# Substitutions in a nanobody against a phage ABA sandwich domain

A tryptophan in a loop distinguishes this site on a phage ABA sandwich domain-containing protein from Comamonas. Around it lie short strands, helices and loops rich in aspartate. The binder is a nanobody, numbered sequentially along its chain. All structures and binding outcomes here are computed, and none has been measured.

Target sequence: MTDRELLEAAAKSMGFKDFSFTDMRGWGEARYGLSEGICADELDDYWNPLVDGNAALNLAVVHGMEVSFHHGLGQALAVVPGHSRGRGEYWQAGKPMEATRRAIVRAAAAIQQAKEAQ

Starting nanobody: QVQLVESGGGSVQPGESLRLSCQASGRPVSKFDMAWYRQAPGKQRELVARIARVGRTGYGDSAWGRFTISRDNTRNTVYLQMTSLNVEDTAVYYCNGRKSGSSSSEPPEEYWGRGTQVTVSS

The predicted pose of the binder on its target:
Amino acid sequence: MTDRELLEAAAKSMGFKDFSFTDMRGWGEARYGLSEGICADELDDYWNPLVDGNAALNLAVVHGMEVSFHHGLGQALAVVPGHSRGRGEYWQAGKPMEATRRAIVRAAAAIQQAKEAQ
Amino acid sequence: QVQLVESGGGSVQPGESLRLSCQASGRPVSKFDMAWYRQAPGKQRELVARIARVGRTGYGDSAWGRFTISRDNTRNTVYLQMTSLNVEDTAVYYCNGRKSGSSSSEPPEEYWGRGTQVTVSS
Repeated sequence: MTDRELLEAAAKSMGFKDFSFTDMRGWGEARYGLSEGICADELDDYWNPLVDGNAALNLAVVHGMEVSFHHGLGQALAVVPGHSRGRGEYWQAGKPMEATRRAIVRAAAAIQQAKEAQ
Repeated sequence: QVQLVESGGGSVQPGESLRLSCQASGRPVSKFDMAWYRQAPGKQRELVARIARVGRTGYGDSAWGRFTISRDNTRNTVYLQMTSLNVEDTAVYYCNGRKSGSSSSEPPEEYWGRGTQVTVSS
């Protein structure tokens, strides 16, 4: 899945309605905060848990995720209890926070895809 | 569908101000990323200012510090306040609205106005 597809699935898992994806990159990014993400009437700003730690944490809380770290493997793992296997992301060269956010988003997207397959 | 109609263009002297308006019909501007573009003769169309659906604003380098984009949802209108105009600001200014939808598999929506002429000359 692309990052946009992951964000859209995660947004659906949060119950956001009539949302859209916005990308403002490439025209004065230094003059703005977040440059891309989900916009919805429920939100006061862009929503992008791939780059925003607070959004990722809230996504994990809403789904009751267990998040663990295997430093010997360089892995962050996000698991939703009672569902399929968790989603792991490996980090290299000191990017454990990015991997953690990605594992959380992938786990939320997987829950949403499983609901839609039913 | 959506129709965008620009107004407020005209001829002014350097240093003067103009306010452009873009009135939308068919759909609320609050559901779109709205923008102003401009095109001078012989040049590529360039982004001047953008207001995201969530209300965040952004400006191209040529407009930063001089122009202000704003949105009035009750009038279904987007504005461009232009100050400290110079001859390089002479162009046709176009209103634009975009919406990507709730799925990347949905076709994007994009609408353009017909443009309004701004001329800055001494």

Each trial makes substitutions in the reference, the best nanobody so far. Because they come in pairs, an outcome belongs to the pair.

## Trial 1: R50G/S100D

If R50G/S100D is made, binding is likely to be better. In CDR2, Arg50 lies against target Met24 and Trp27 and hydrogen-bonds to the Asp23 backbone, whereas glycine only grazes Trp27. In CDR3, Asp100 keeps a hydrogen bond to the target's Phe21 backbone and adds a salt bridge to Arg4, which may outweigh that loss. Both substitutions enter the reference.

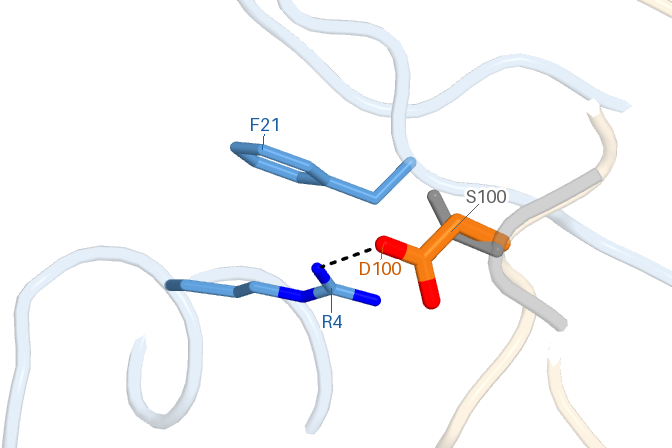
S100D beside target Arg4 and Phe21, with the old side chain gray, the new one orange and target residues blue. Throughout, dashed lines are the polar contacts of just the one model drawn; only those that persist from model to model count as bonds in the text.

## Trial 2: T57P/K99R

The T57P/K99R variant, modelled with the target, is seemingly a stronger binder. Pro57 in CDR2 rests against target Tyr32, which threonine only brushes. Arg99 in CDR3 preserves lysine's salt bridge to target Asp18, and its branched guanidinium offers further hydrogen-bond donors, here reaching that residue's backbone. Both are carried forward.

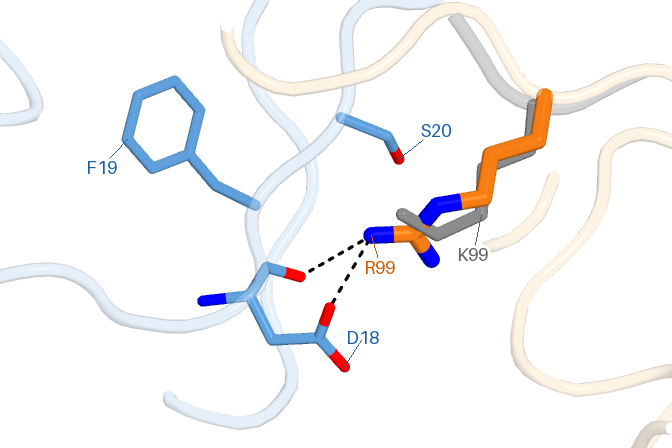
K99R with target Asp18, Phe19 and Ser20.

## Trial 3: P57K/Y59M

P57K/Y59M is predicted to leave binding about the same. Lys57 gives up proline's packing against target Tyr32, while Met59, like the tyrosine it replaces in CDR2, makes only glancing contacts. The proline's packing therefore seems dispensable. The reference stays.

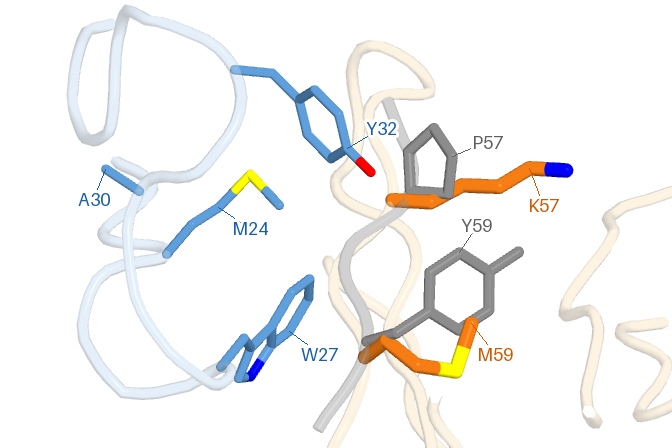
P57K/Y59M near target Met24, Trp27, Ala30 and Tyr32.

## Trial 4: Y59W/S102N

Against the reference, Y59W/S102N likely wins on binding. The larger ring of Trp59 meets target Tyr32, and its backbone hydrogen-bonds to that of Arg31, plausibly securing a loosely held edge. In CDR3, Asn102 still contacts target Phe19 but loses serine's backbone bond to it. Binder Ser103 takes over from Ser104 in bonding to target Glu8. This variant becomes the reference.

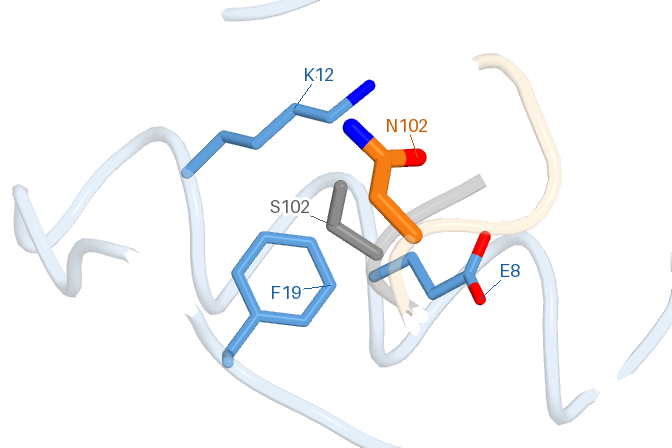
S102N with target Glu8, Lys12 and Phe19.

## Trial 5: R56Y/G101R

Carrying R56Y/G101R, the binder is predicted to interact far more weakly than the reference. Tyr56 in CDR2 retains contact with target Tyr46, but offers Asp45 a neutral hydrogen bond in place of a salt bridge. In CDR3, Arg101 loses glycine's backbone bond to target Arg4 and brings positive charge near it. Neither is kept.

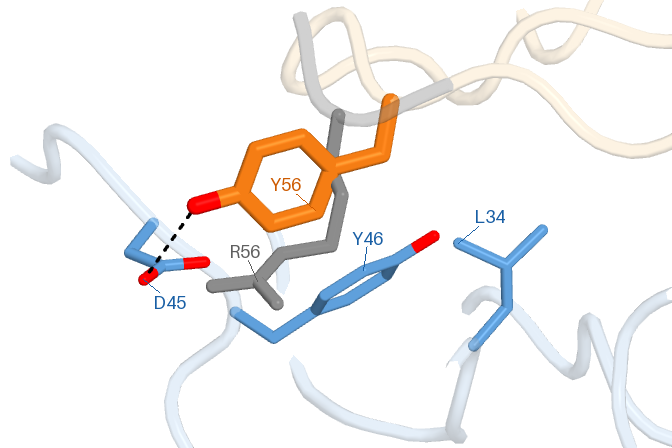
R56Y with target Leu34, Asp45 and Tyr46.

## Trial 6: R56I/R99K

If R56I/R99K is made, binding is likely to be much poorer. Isoleucine can lie against target Tyr46 but cannot pair with Asp45. Lys99 maintains the salt bridge to target Asp18, so the lost charge at position 56 is the more evident explanation, although binder Asp100 also loses its backbone bond to target Phe21. The reference stands.

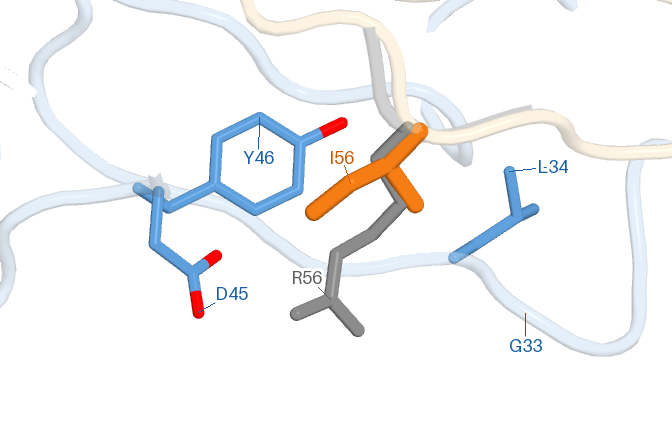
R56I with target Gly33, Leu34, Asp45 and Tyr46.

## Trial 7: A35H/E106D

The modelled A35H/E106D variant is seemingly a much weaker binder. Ala35 in CDR1 sits against target Trp27, whereas histidine finds no stable contact, perhaps because it is too bulky. Shortening Glu106 to aspartate in CDR3 leaves a negative charge near target Asp18, so the likely repulsion persists. The pair is dropped.

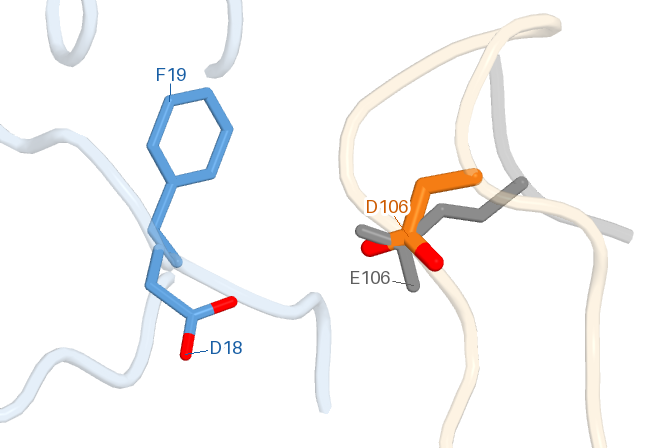
E106D near target Asp18 and Phe19.

## Trial 8: I51M/G101L

I51M/G101L is predicted to make the nanobody bind far worse. Position 51 in CDR2 hardly reaches target Trp27 with either side chain. Leu101 forfeits the backbone bond to target Arg4 without gaining firm packing. Since leucine is uncharged, this loop may need glycine's small size or backbone freedom. Neither is retained.

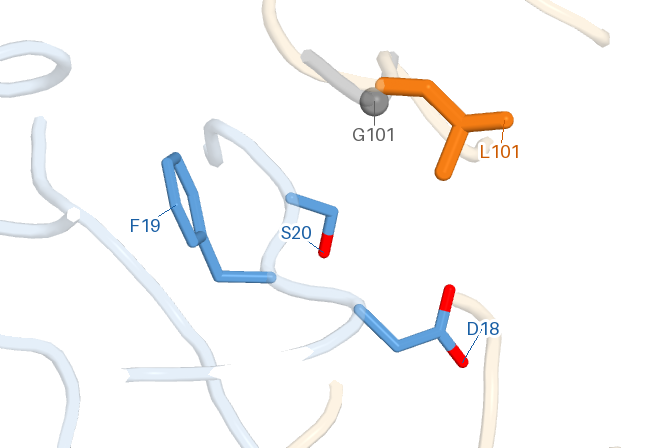
G101L near target Asp18, Phe19 and Ser20.

## Trial 9: R53M/R98T

Against the reference, R53M/R98T likely loses heavily on binding. Arg53 in CDR2 forms a salt bridge with target Asp41 and hydrogen-bonds to Ser20 and the backbones of Asp18 and Cys39. Methionine still touches Ser20 and Cys39 but cannot supply this polar network. Thr98 in CDR3 loses only faint contacts with target Gly26 and Trp27. New backbone bonds elsewhere in CDR3 apparently fail to compensate, and the pair is set aside.

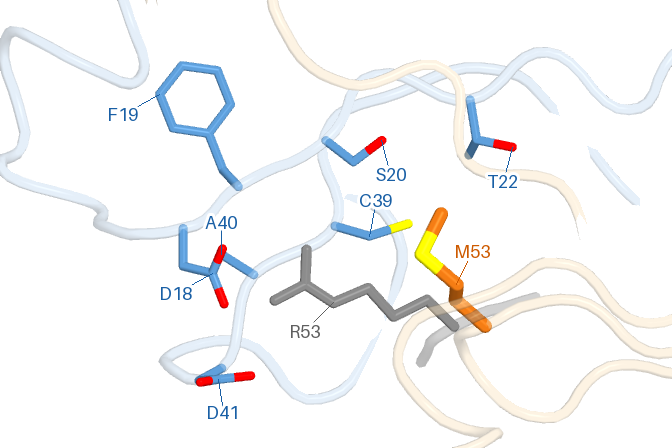
R53M with target Asp18, Ser20, Cys39, Asp41 and their neighbors.

## Trial 10: W59Y/D100S

Carrying W59Y/D100S, the binder is expected to hold the target far more weakly. Both positions revert to their starting residues. Tyr59 loses the backbone bond to target Arg31 and only skims Tyr32. Ser100 bonds to target Arg4 through its backbone, probably a poor replacement for a charge pair. The reference is unchanged.

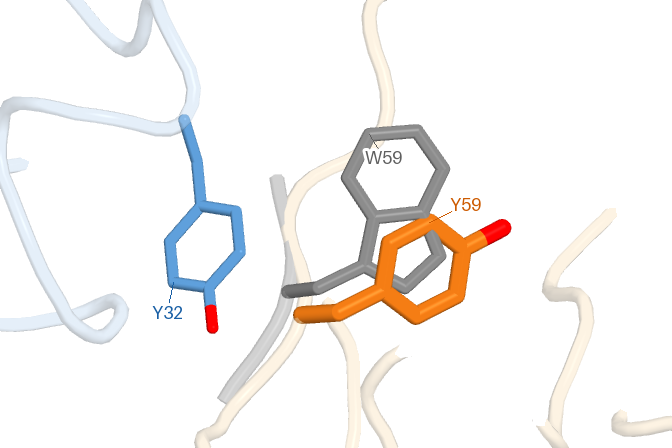
W59Y beside target Tyr32.

## Trial 11: G50P/V54I

If G50P/V54I is made, binding is likely to be much poorer. Pro50 gains packing against target Trp27, while Ile54, also in CDR2, keeps valine's contacts with target Cys39 and Asp45 but loses Tyr46. Proline's rigidity or isoleucine's extra bulk may displace the loop, since binder Trp59 also loses its bond to target Arg31. Neither is adopted.

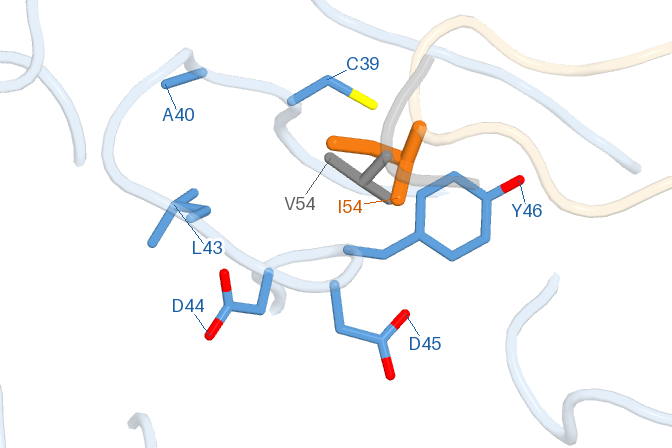
V54I with target Cys39, Asp45, Tyr46 and nearby loop residues.

## Trial 12: D33E/D100N

The D33E/D100N variant is, as modelled, a much weaker binder. Glu33 in CDR1 reproduces aspartate's hydrogen bond to target Thr22 and its contact with Trp27. Asn100 resembles aspartate in shape but, being neutral, cannot form the salt bridge to target Arg4. Binder Gly101 loses its bond to Arg4 too, suggesting that the charge helps position CDR3. The reference stays.

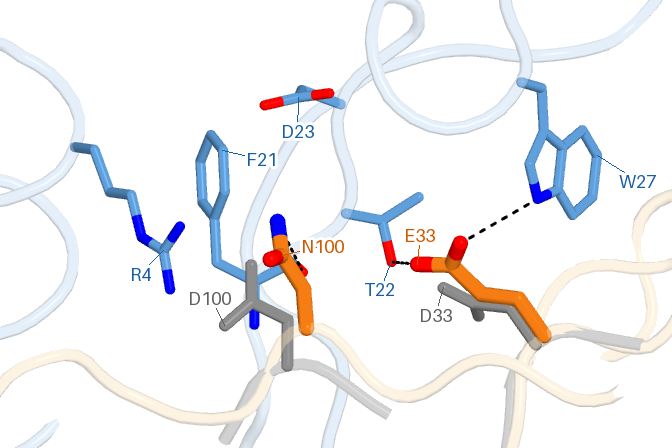
D33E/D100N with target Arg4, Phe21, Thr22 and Trp27.

## Trial 13: G101A/S103R

G101A/S103R is expected to make the nanobody bind far worse. Even with a side chain as small as alanine's, position 101 loses its backbone bond to target Arg4. Arginine at 103 in CDR3 could in principle pair with target Glu8, yet it makes no lasting contact, and serine's hydrogen bonds to Glu8 vanish. Both are discarded.

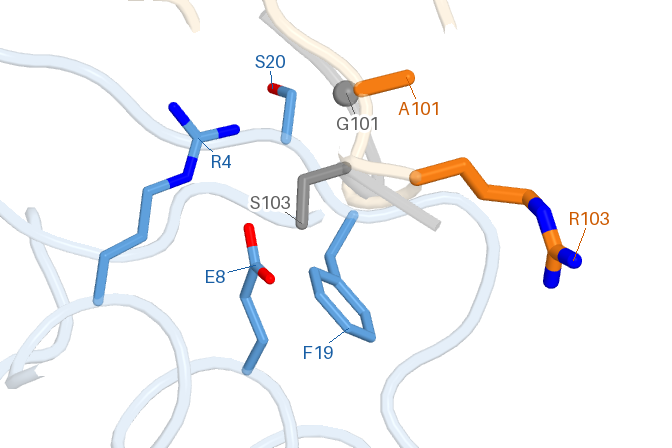
G101A/S103R near target Arg4, Glu8, Phe19 and Ser20.

## Trial 14: D100S/G101N

Against the reference, D100S/G101N likely loses on binding. Ser100 bonds to the target's Phe21 backbone, but the salt bridge and glycine's backbone bond to Arg4 disappear. Binder Ser103 also releases target Glu8. The contacts do not explain why the penalty is milder than in other trials at these positions. The pair is not kept.

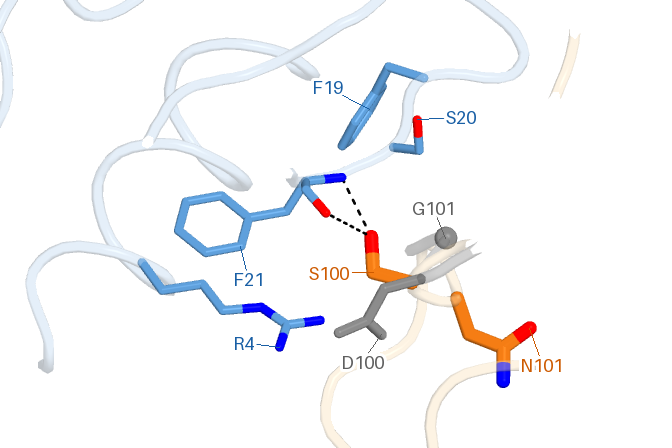
D100S/G101N with target Arg4, Phe19, Ser20 and Phe21.

## Trial 15: D33Y/S103L

Carrying D33Y/S103L, the binder forms a predicted interaction far weaker than that of the reference. Tyr33 reaches target Met24 and Glu29 but abandons Thr22 and Trp27, and framework Leu47 also leaves Trp27. Leu103 lies along the target helix and keeps a backbone bond to Glu8, but lacks serine's hydroxyl. The new contacts seem not to repay those lost, and the reference stands.

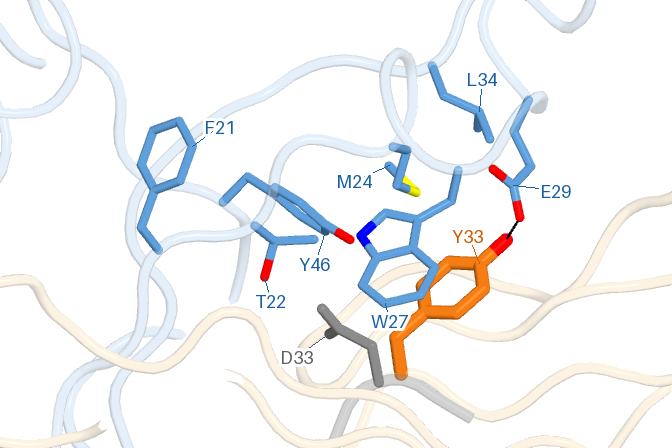
D33Y with target Thr22, Met24, Trp27 and Glu29.

## Trial 16: R56I/D100Q

If R56I/D100Q is made, binding is likely to be much poorer. Ile56 retains target Tyr46 but loses the salt bridge to Asp45. Gln100 spreads over target Phe21, Thr22 and Asp23, yet holds Arg4 only through a backbone bond. Broader contact apparently cannot replace these charge pairs, and neither substitution is kept.

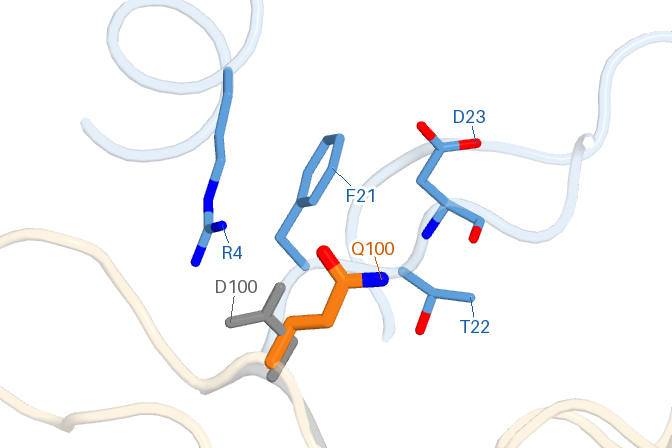
D100Q with target Arg4, Phe21, Thr22 and Asp23.

## The resulting design and its target

The best design is the reference from trial 4, carrying R50G/T57P/Y59W/K99R/S100D/S102N. It is predicted to bind far better than the starting nanobody, although confidence in its modelled interface is only moderate.

Final nanobody: QVQLVESGGGSVQPGESLRLSCQASGRPVSKFDMAWYRQAPGKQRELVAGIARVGRPGWGDSAWGRFTISRDNTRNTVYLQMTSLNVEDTAVYYCNGRRDGNSSSEPPEEYWGRGTQVTVSS

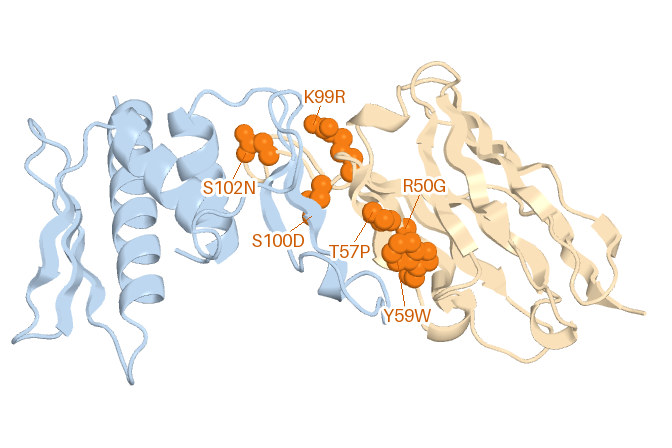
The final complex, with the target pale blue, the binder pale orange and side chains that differ from the start as orange spheres.

The predictions favor matching the target's charges. Its acidic loops are met by binder Lys31 and Arg99 at Asp18, Lys31 and Arg53 at Asp41, and Arg56 at Asp45. Target Arg4 calls for the opposite charge, supplied by binder Asp100, with flexible Gly101 beside it and the small, polar Ser103 facing target Glu8.

The aromatic residues appear to reward fit. Binder Trp59 suits target Tyr32, compact Val54 suits Tyr46, and Ala35 and Leu47 meet Trp27, while binder Asp33 hydrogen-bonds to target Thr22. Position 57 seems more tolerant.

With the caution that no substitution is tested alone, the predictions argue against neutral residues at binder positions 53, 56 and 100, any side chain at 101, and added bulk at 33, 35, 54 or 103.